The target was an archaeal 2Fe-2S ferredoxin-type domain-containing protein.

Target sequence: MTHKIEIIDRDAEVEAEEGQTVLNALLEGGVEWMHACGGFCNCTTCRVKVEEGMDNLSDMQEDEKNTIRRFKGEEKLEGPFRLSCQTTVHGDIKISEPQWY

Starting binder sequence: SRKLFIKRLYRKLKAAGLDAEFYKKVDNALGMPRSEKEYKMMAKKMPDEDAEEFIEMLIDKAENNPEAKKIIEEFIKELQ

Modelled complex:
Amino acid sequence: MTHKIEIIDRDAEVEAEEGQTVLNALLEGGVEWMHACGGFCNCTTCRVKVEEGMDNLSDMQEDEKNTIRRFKGEEKLEGPFRLSCQTTVHGDIKISEPQWY
Amino acid sequence: SRKLFIKRLYRKLKAAGLDAEFYKKVDNALGMPRSEKEYKMMAKKMPDEDAEEFIEMLIDKAENNPEAKKIIEEFIKELQ
Repeated sequence: MTHKIEIIDRDAEVEAEEGQTVLNALLEGGVEWMHACGGFCNCTTCRVKVEEGMDNLSDMQEDEKNTIRRFKGEEKLEGPFRLSCQTTVHGDIKISEPQWY
Repeated sequence: SRKLFIKRLYRKLKAAGLDAEFYKKVDNALGMPRSEKEYKMMAKKMPDEDAEEFIEMLIDKAENNPEAKKIIEEFIKELQ
């Protein structure tokens, strides 16, 4: 079963397989997305803003939390931001490129 | 402090022309090879804040990787 990832600020969409990471779905769908650490949860450059469908994404794991906390601060854990390389898709979502900081 | 050290290091690397070759050499030493297109994207499209994050990550990984440490030190040396 595939899900739709809509990238609102780029007027684009890609398909994601159940449990596929957001980053992998973007790249396989031909959408360029920054991932300086290579998708190993060592930076926040792959971040996305989740506009809709946060409940359709995997729960944030401790490694993702630690990386966000380290580089952007504890308060960013409560916002709509996820690391696309650590987040798996389980339903339709809408995302955009975050403009934080 | 560590954050100030990273900012100073980044400024030195940027002045040397932080480019795709630097990213490729360090990535290869750390065992994380990528395509040439990705290295060019990193060199051209990465904002200062993201590049500083990446440099901090590279320093952390280089602490336990003598080859990566040497590559970074050689780039810094060329800025002198």

All structures and binding outcomes here were computed predictions, with no experiment behind them.

The first candidate put phenylalanine in place of Met41 and tryptophan in place of Phe54, and the binder was predicted to bind more readily. Methionine had rested on the target's Met34 alone, whereas the broad ring also covered Glu32 and Trp33. Binder Trp54 kept target Ala36 but lost Cys37, and binder Arg34 stopped leaning on Ala36. Wider coverage at position 41 plausibly helped, although neither swap was tested alone. Both were kept, making this the parent, the design on which further swaps were made.

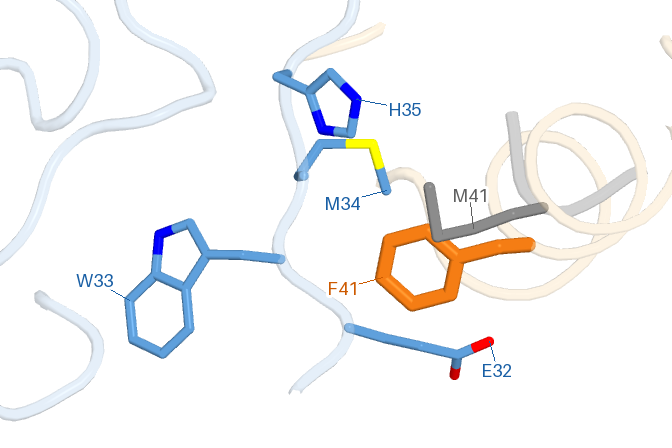
Phenylalanine (orange) in place of binder Met41 (gray), with target Glu32, Trp33, Met34 and His35 in blue. Only one of the repeated predictions is pictured each time, with dashes for its possible hydrogen bonds; the discussion ignores those that don't recur across predictions.

With alanine in place of Arg34, proline in place of Glu53 and threonine in place of Asp60, the binder was predicted to be a far looser partner, and the parent stayed. No reliable bound arrangement emerged. In the parent, Arg34 had hydrogen-bonded to the backbone of target His35 and Ala36, Glu53 had engaged target Thr44, Phe71 and Lys72, and Asp60 had paired with target Arg70. The swaps removed those charged groups, and proline may also have distorted the binder's fourth helix.

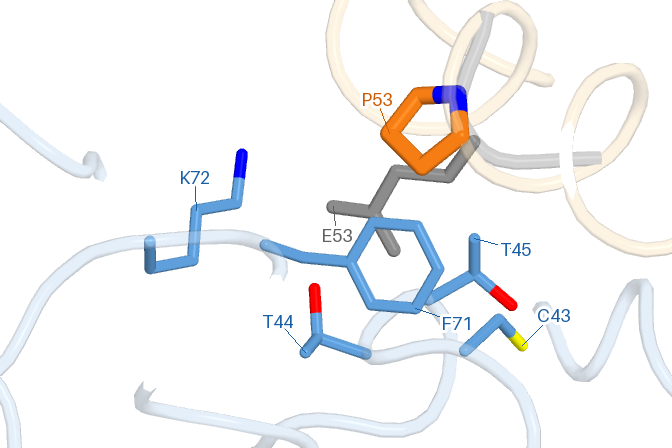
Proline in place of binder Glu53, laid onto the parent's pose, with target Thr44, Phe71 and Lys72.

The candidate with phenylalanine in place of Met32, leucine in place of Met42 and glutamate in place of Asp50 was a far weaker predicted binder and was dropped. The parent's Met32 had touched target Phe40, its Met42 had grazed target Met34 and Ala36, and its Asp50 had formed a salt bridge with target Arg47. Charge was conserved, suggesting a problem of shape or reach, but the new complex was too uncertain to interpret.

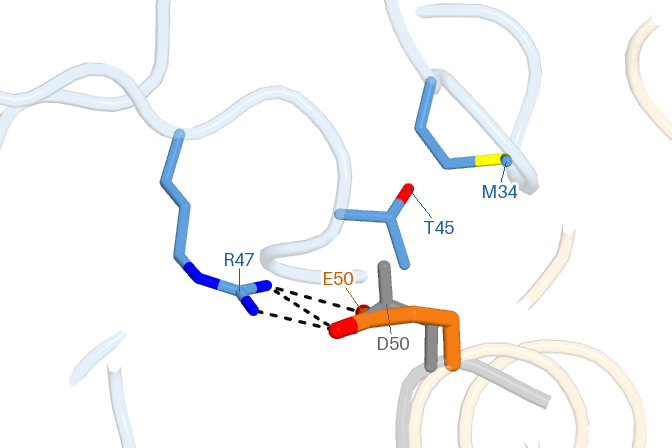
Glutamate in place of binder Asp50, with target Met34, Thr45 and Arg47.

With serine in place of Arg34 and isoleucine in place of Glu56, predicted binding was severely impaired, and the parent stood. This candidate could not be placed with confidence. Serine was perhaps too short to reach the target backbone as arginine had, and isoleucine could not replace glutamate's salt bridge to target Arg70.

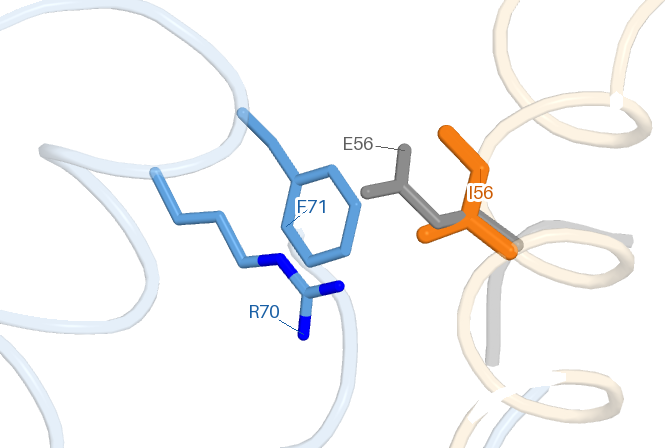
Isoleucine in place of binder Glu56, with target Arg70 and Phe71.

Given lysine in place of Arg11, aspartate in place of Glu38 and glutamate in place of Asn64, the binder was expected to bind about as before. The shorter Asp38 lost the hydrogen bond to target His35, while binder positions 11 and 64 stayed off the interface. New contacts from binder Arg34 and Lys37 to target Gly38 and Glu32, respectively, may have compensated. The swaps were not kept.

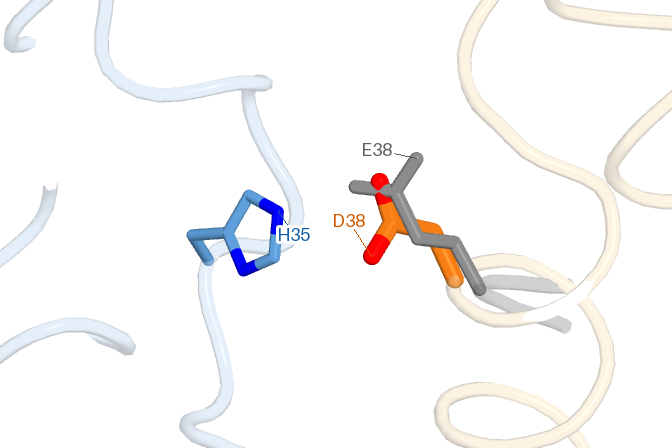
Aspartate in place of binder Glu38, with target His35.

Methionine in place of Arg34, valine in place of Glu38 and serine in place of Asp50 made a looser predicted partner, which was set aside. The methionine lay against target Gly38 and the valine against target His35, but the hydrogen bonds from both positions disappeared. Serine reduced the salt bridge with target Arg47 to a hydrogen bond. Nonpolar contact seemed a poor exchange for polar pairing here.

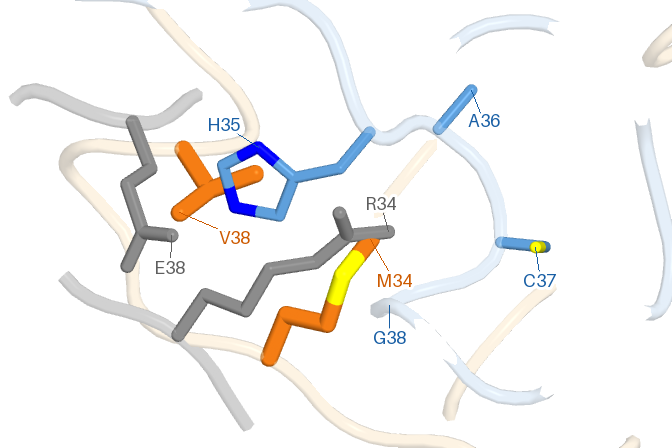
Methionine in place of binder Arg34 and valine in place of Glu38, with target His35 through Gly38.

Set against the parent, the candidate with tyrosine in place of Arg34, glutamine in place of Glu38 and aspartate in place of Glu56 was a weaker predicted binder and was discarded. Tyrosine hydrogen-bonded to the backbone of target His35 and Gly38, and aspartate kept the bridge to target Arg70. However, glutamine made no lasting contact and binder Met46 left target Ala36, losses that may have outweighed the tyrosine's contribution.

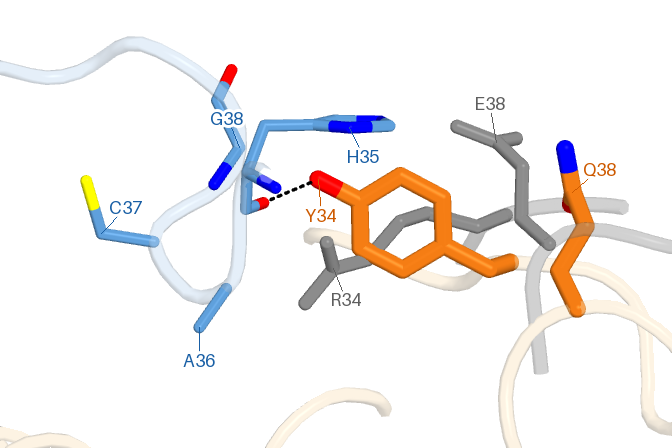
Tyrosine in place of binder Arg34 and glutamine in place of Glu38, with target His35 through Gly38.

With glutamine in place of Arg34, histidine in place of Glu38 and aspartate in place of Glu56, predicted binding improved. Glutamine hydrogen-bonded to the backbone of target Ala36 and touched Gly38. Histidine, a flat ring with polar nitrogens, lay against target Met34 and His35 and hydrogen-bonded to the latter's backbone and side chain. Aspartate held target Arg70 and Phe71. Because the preceding candidate also carried Asp56, the advantage over it belonged to binder Gln34 and His38 together. This became the parent.

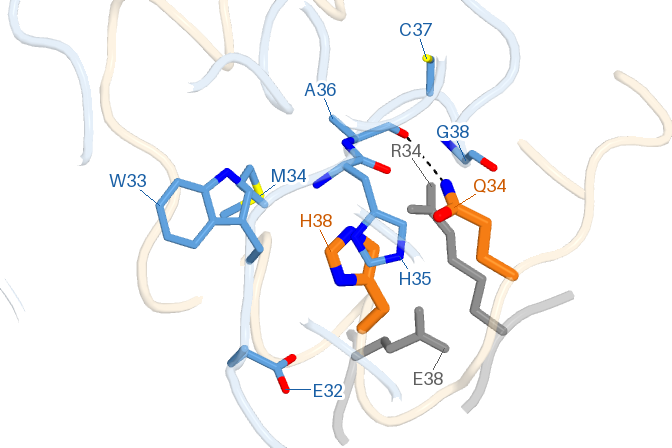
Glutamine in place of binder Arg34 and histidine in place of Glu38, with target Glu32 through Gly38.

Carrying arginine in place of Phe41, phenylalanine in place of Met57 and glutamate in place of Asp60, the binder was predicted to bind far less readily. Arginine only brushed target Glu32, leaving Trp33 and Met34, and binder Gln34 and His38 also lost contacts. The new phenylalanine kept target Asn42 but not Cys37, while glutamate still paired with target Arg70. Lost packing seemed the likeliest cause, and the parent stayed.

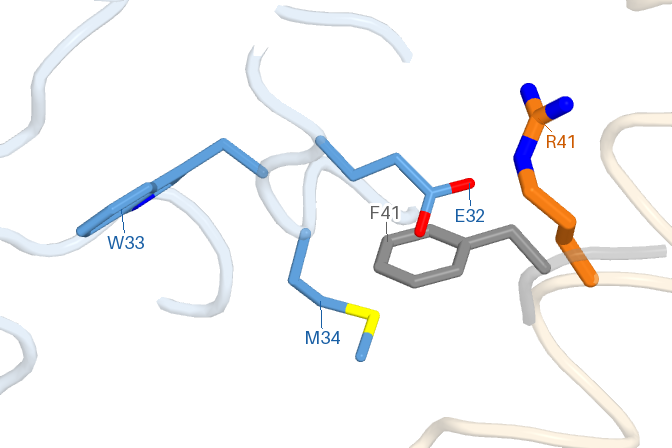
Arginine in place of binder Phe41, with target Glu32, Trp33 and Met34.

Asparagine in place of Asp27 and aspartate in place of Glu73 left the binder an essentially unchanged partner in the prediction. Neither position had made steady contact, but asparagine, whose amide can donate hydrogen bonds, now bonded to the backbone of target Ala36. Binder Met32 reached target Cys37 and Asn42, and binder Pro33 met target Phe40. The added contacts brought no clear gain, and neither swap was retained.

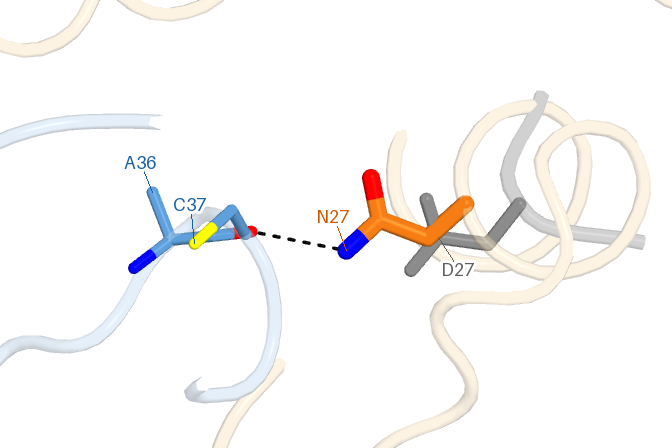
Asparagine in place of binder Asp27, with target Ala36 and Cys37.

The candidate with asparagine in place of Asp27 and proline in place of Glu49 was computed to bind about as well as the parent, which remained. The bond to target Ala36 and the contacts of binder Met32 and Pro33 reappeared. The new proline rested on target Tyr101, which glutamate had only skimmed, but binder Phe41 lost target Trp33, possibly offsetting the gains.

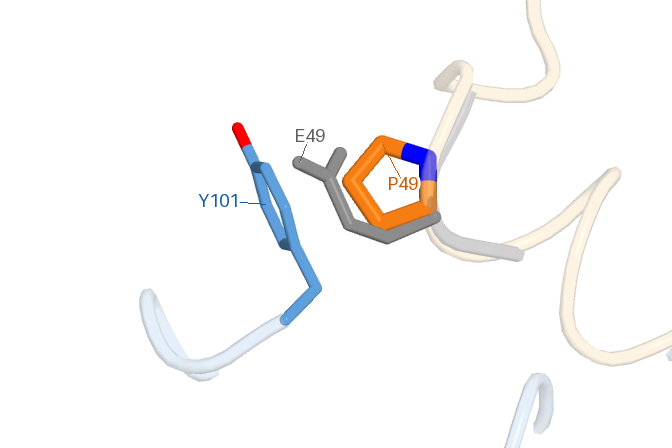
Proline in place of binder Glu49, with target Tyr101.

With alanine in place of Val26, asparagine in place of Asp27 and valine in place of Ile76, predicted binding was roughly preserved. Binder positions 26 and 76 had no steady target contact before or after. The gains at binder Asn27, Met32 and Pro33 recurred, but Gln34 lost its bond to target Ala36, and binder Phe41 slipped off target Trp33. This apparent trade was not carried forward.

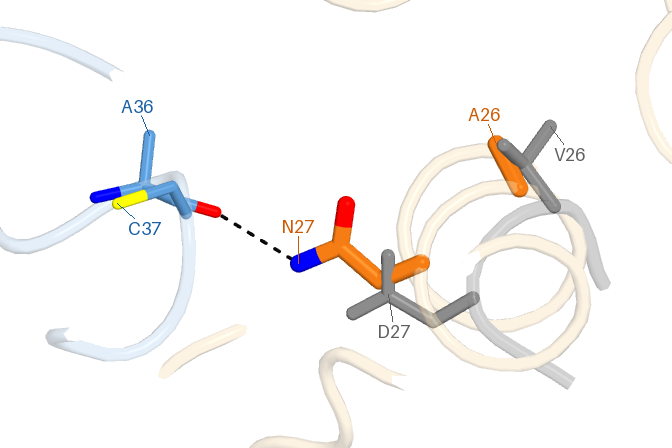
Asparagine in place of binder Asp27 and alanine in place of Val26, with target Ala36 and Cys37.

Given glycine in place of Pro33, leucine in place of Phe41 and proline in place of Asp48, the binder was expected to bind less readily, and the parent stood. Leucine covered only Met34 of the ring's former target patch, and binder His38 lost that methionine. Binder Lys37 gained a salt bridge to target Glu32, apparently not enough. Binder positions 33 and 48 remained out of steady contact, although those swaps could have altered backbone flexibility.

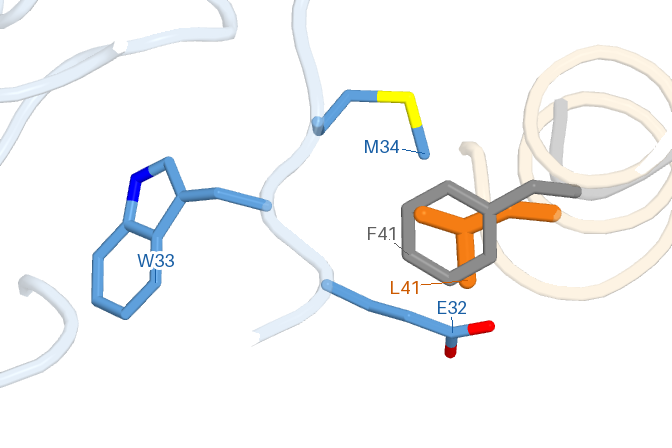
Leucine in place of binder Phe41, with target Glu32, Trp33 and Met34.

Glutamate in place of His38, leucine in place of Phe41 and glutamate in place of Asp56 produced a far looser predicted partner, which was dropped. There was no trustworthy complex to inspect. Binder Glu56 had paired with target Arg70 in earlier parents, so the more plausible cause was removing both rings that had covered target Glu32 through His35.

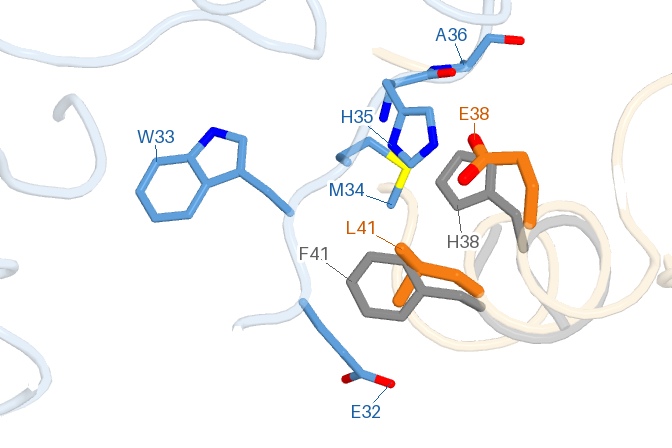
Glutamate in place of binder His38 and leucine in place of Phe41, with target Glu32 through Ala36.

The candidate with glutamate in place of His38, methionine in place of Phe41 and phenylalanine in place of Trp54 was a weaker predicted binder and was not kept. All three swaps restored starting residues. Glutamate still hydrogen-bonded to target His35 but lost its backbone and Met34, methionine missed target Trp33, and phenylalanine kept target Ala36. This again suggested that the rings at binder positions 38 and 41 mattered.

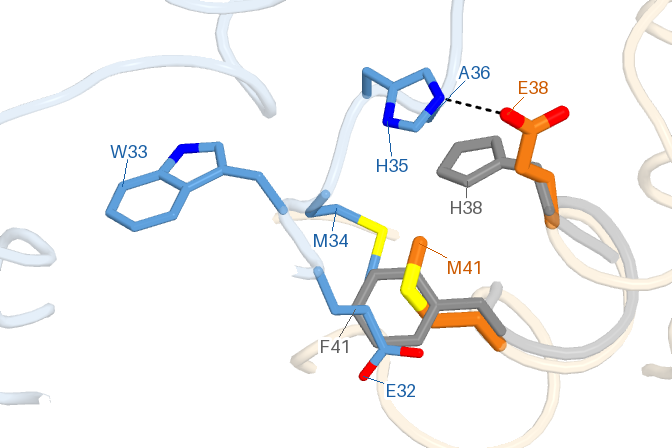
Methionine in place of binder Phe41 and glutamate in place of His38, with target Glu32 through Ala36.

With threonine in place of Gln34, isoleucine in place of His38 and valine in place of Pro47, predicted binding was greatly impaired, and the parent stayed. The binder found no dependable position on the target. Isoleucine could not reproduce histidine's hydrogen bonds to target His35, and threonine may have fallen short of target Ala36. Proline had scarcely touched target Tyr101 but might have steadied its own loop.

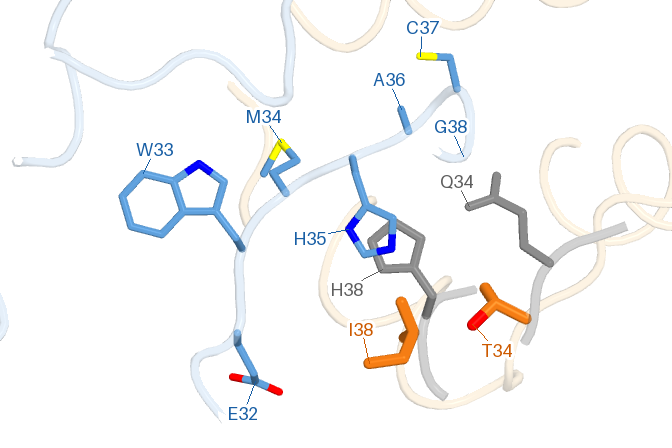
Isoleucine in place of binder His38 and threonine in place of Gln34, with target Glu32 through Gly38.

Bearing asparagine in place of Phe41, aspartate in place of Glu49 and aspartate in place of Glu53, the binder was predicted to bind less readily. Asparagine only grazed the ring's former patch, and Asp49 lost a faint contact with target Tyr101. Binder Asp53 kept target Lys72 and Phe71 but lost the hydrogen bonds to Thr44, suggesting that length mattered as well as charge. The swaps were discarded.

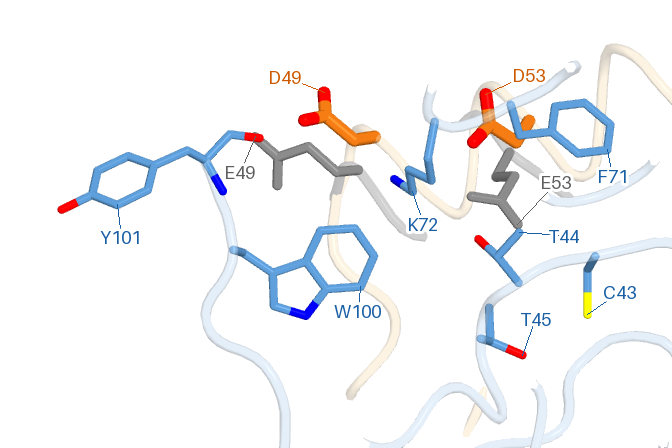
Aspartate in place of each of binder Glu53 and Glu49, with target Thr44, Phe71, Lys72 and Tyr101.

Asparagine in place of Asp27, leucine in place of Ile59 and glutamate in place of Asn64 made a tighter predicted partner, which became the parent. Asparagine again bonded to the backbone of target Ala36. Binder Met32 and Pro33 gained target Cys37 and Phe40, respectively, and binder Gln34 added a hydrogen bond to the backbone of target His35. Yet earlier Asn27 candidates had merely matched the parent, and neither Leu59 nor Glu64 steadily touched the target, so the contacts did not fully explain the gain.

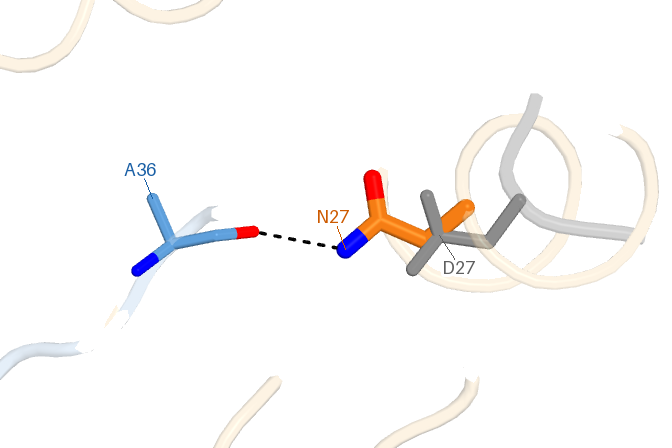
Asparagine in place of binder Asp27, with target Ala36.

Against this parent, the candidate with isoleucine in place of Asn27, lysine in place of Glu49 and asparagine in place of Asp56 was a far weaker predicted binder and was dropped. Isoleucine lost the hydrogen bond to target Ala36, and the neutral Asn56 kept target Phe71 but lost the Arg70 salt bridge. Lysine rested on target Tyr101, but making this helix less acidic probably suited the basic target surface opposite it poorly.

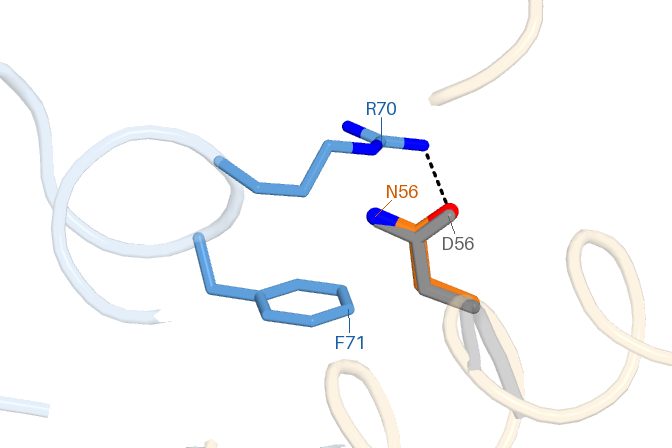
Asparagine in place of binder Asp56, with target Arg70 and Phe71.

The best design overall carried Asn27, Gln34, His38, Phe41, Trp54, Asp56, Leu59 and Glu64. Its interface was modelled with confidence, and it was predicted to bind far better than the start.

Final binder sequence: SRKLFIKRLYRKLKAAGLDAEFYKKVNNALGMPQSEKHYKFMAKKMPDEDAEEWIDMLLDKAEENPEAKKIIEEFIKELQ

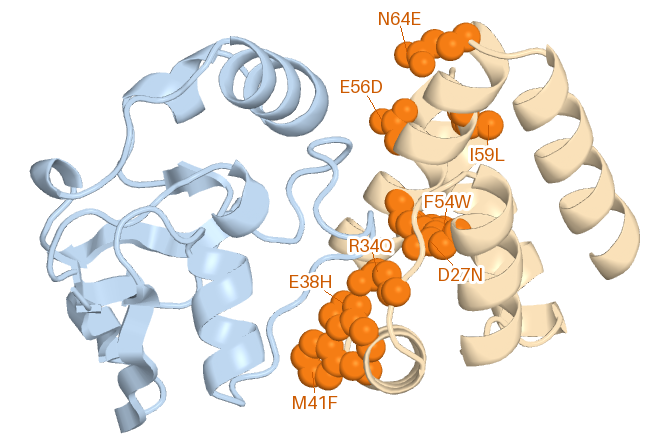
The final complex, with the target pale blue, the binder pale orange and side chains that differ from the start as orange spheres.

Along the target's loop from Glu32 to Gly38, the predictions favored rings combined with hydrogen bonds to the backbone. On the binder, that meant phenylalanine at 41, histidine at 38 paired with glutamine at 34 and, less certainly, asparagine at 27. Binder Met32, Pro33, Met42, Met46, Trp54 and Met57 supplied nonpolar packing around target Ala36, Cys37 and Phe40.

Opposite the target's basic residues, the predictions favored binder acids: Asp50 for Arg47, Asp56 and Asp60 for Arg70, and Glu53 for Lys72, with enough length to reach target Thr44 as well. They disfavored candidates that removed the ring at binder position 41, put small or nonpolar side chains at 34, put branched nonpolar ones at 38, or neutralized those acids. Because the swaps came in groups, these preferences were inferences from combinations.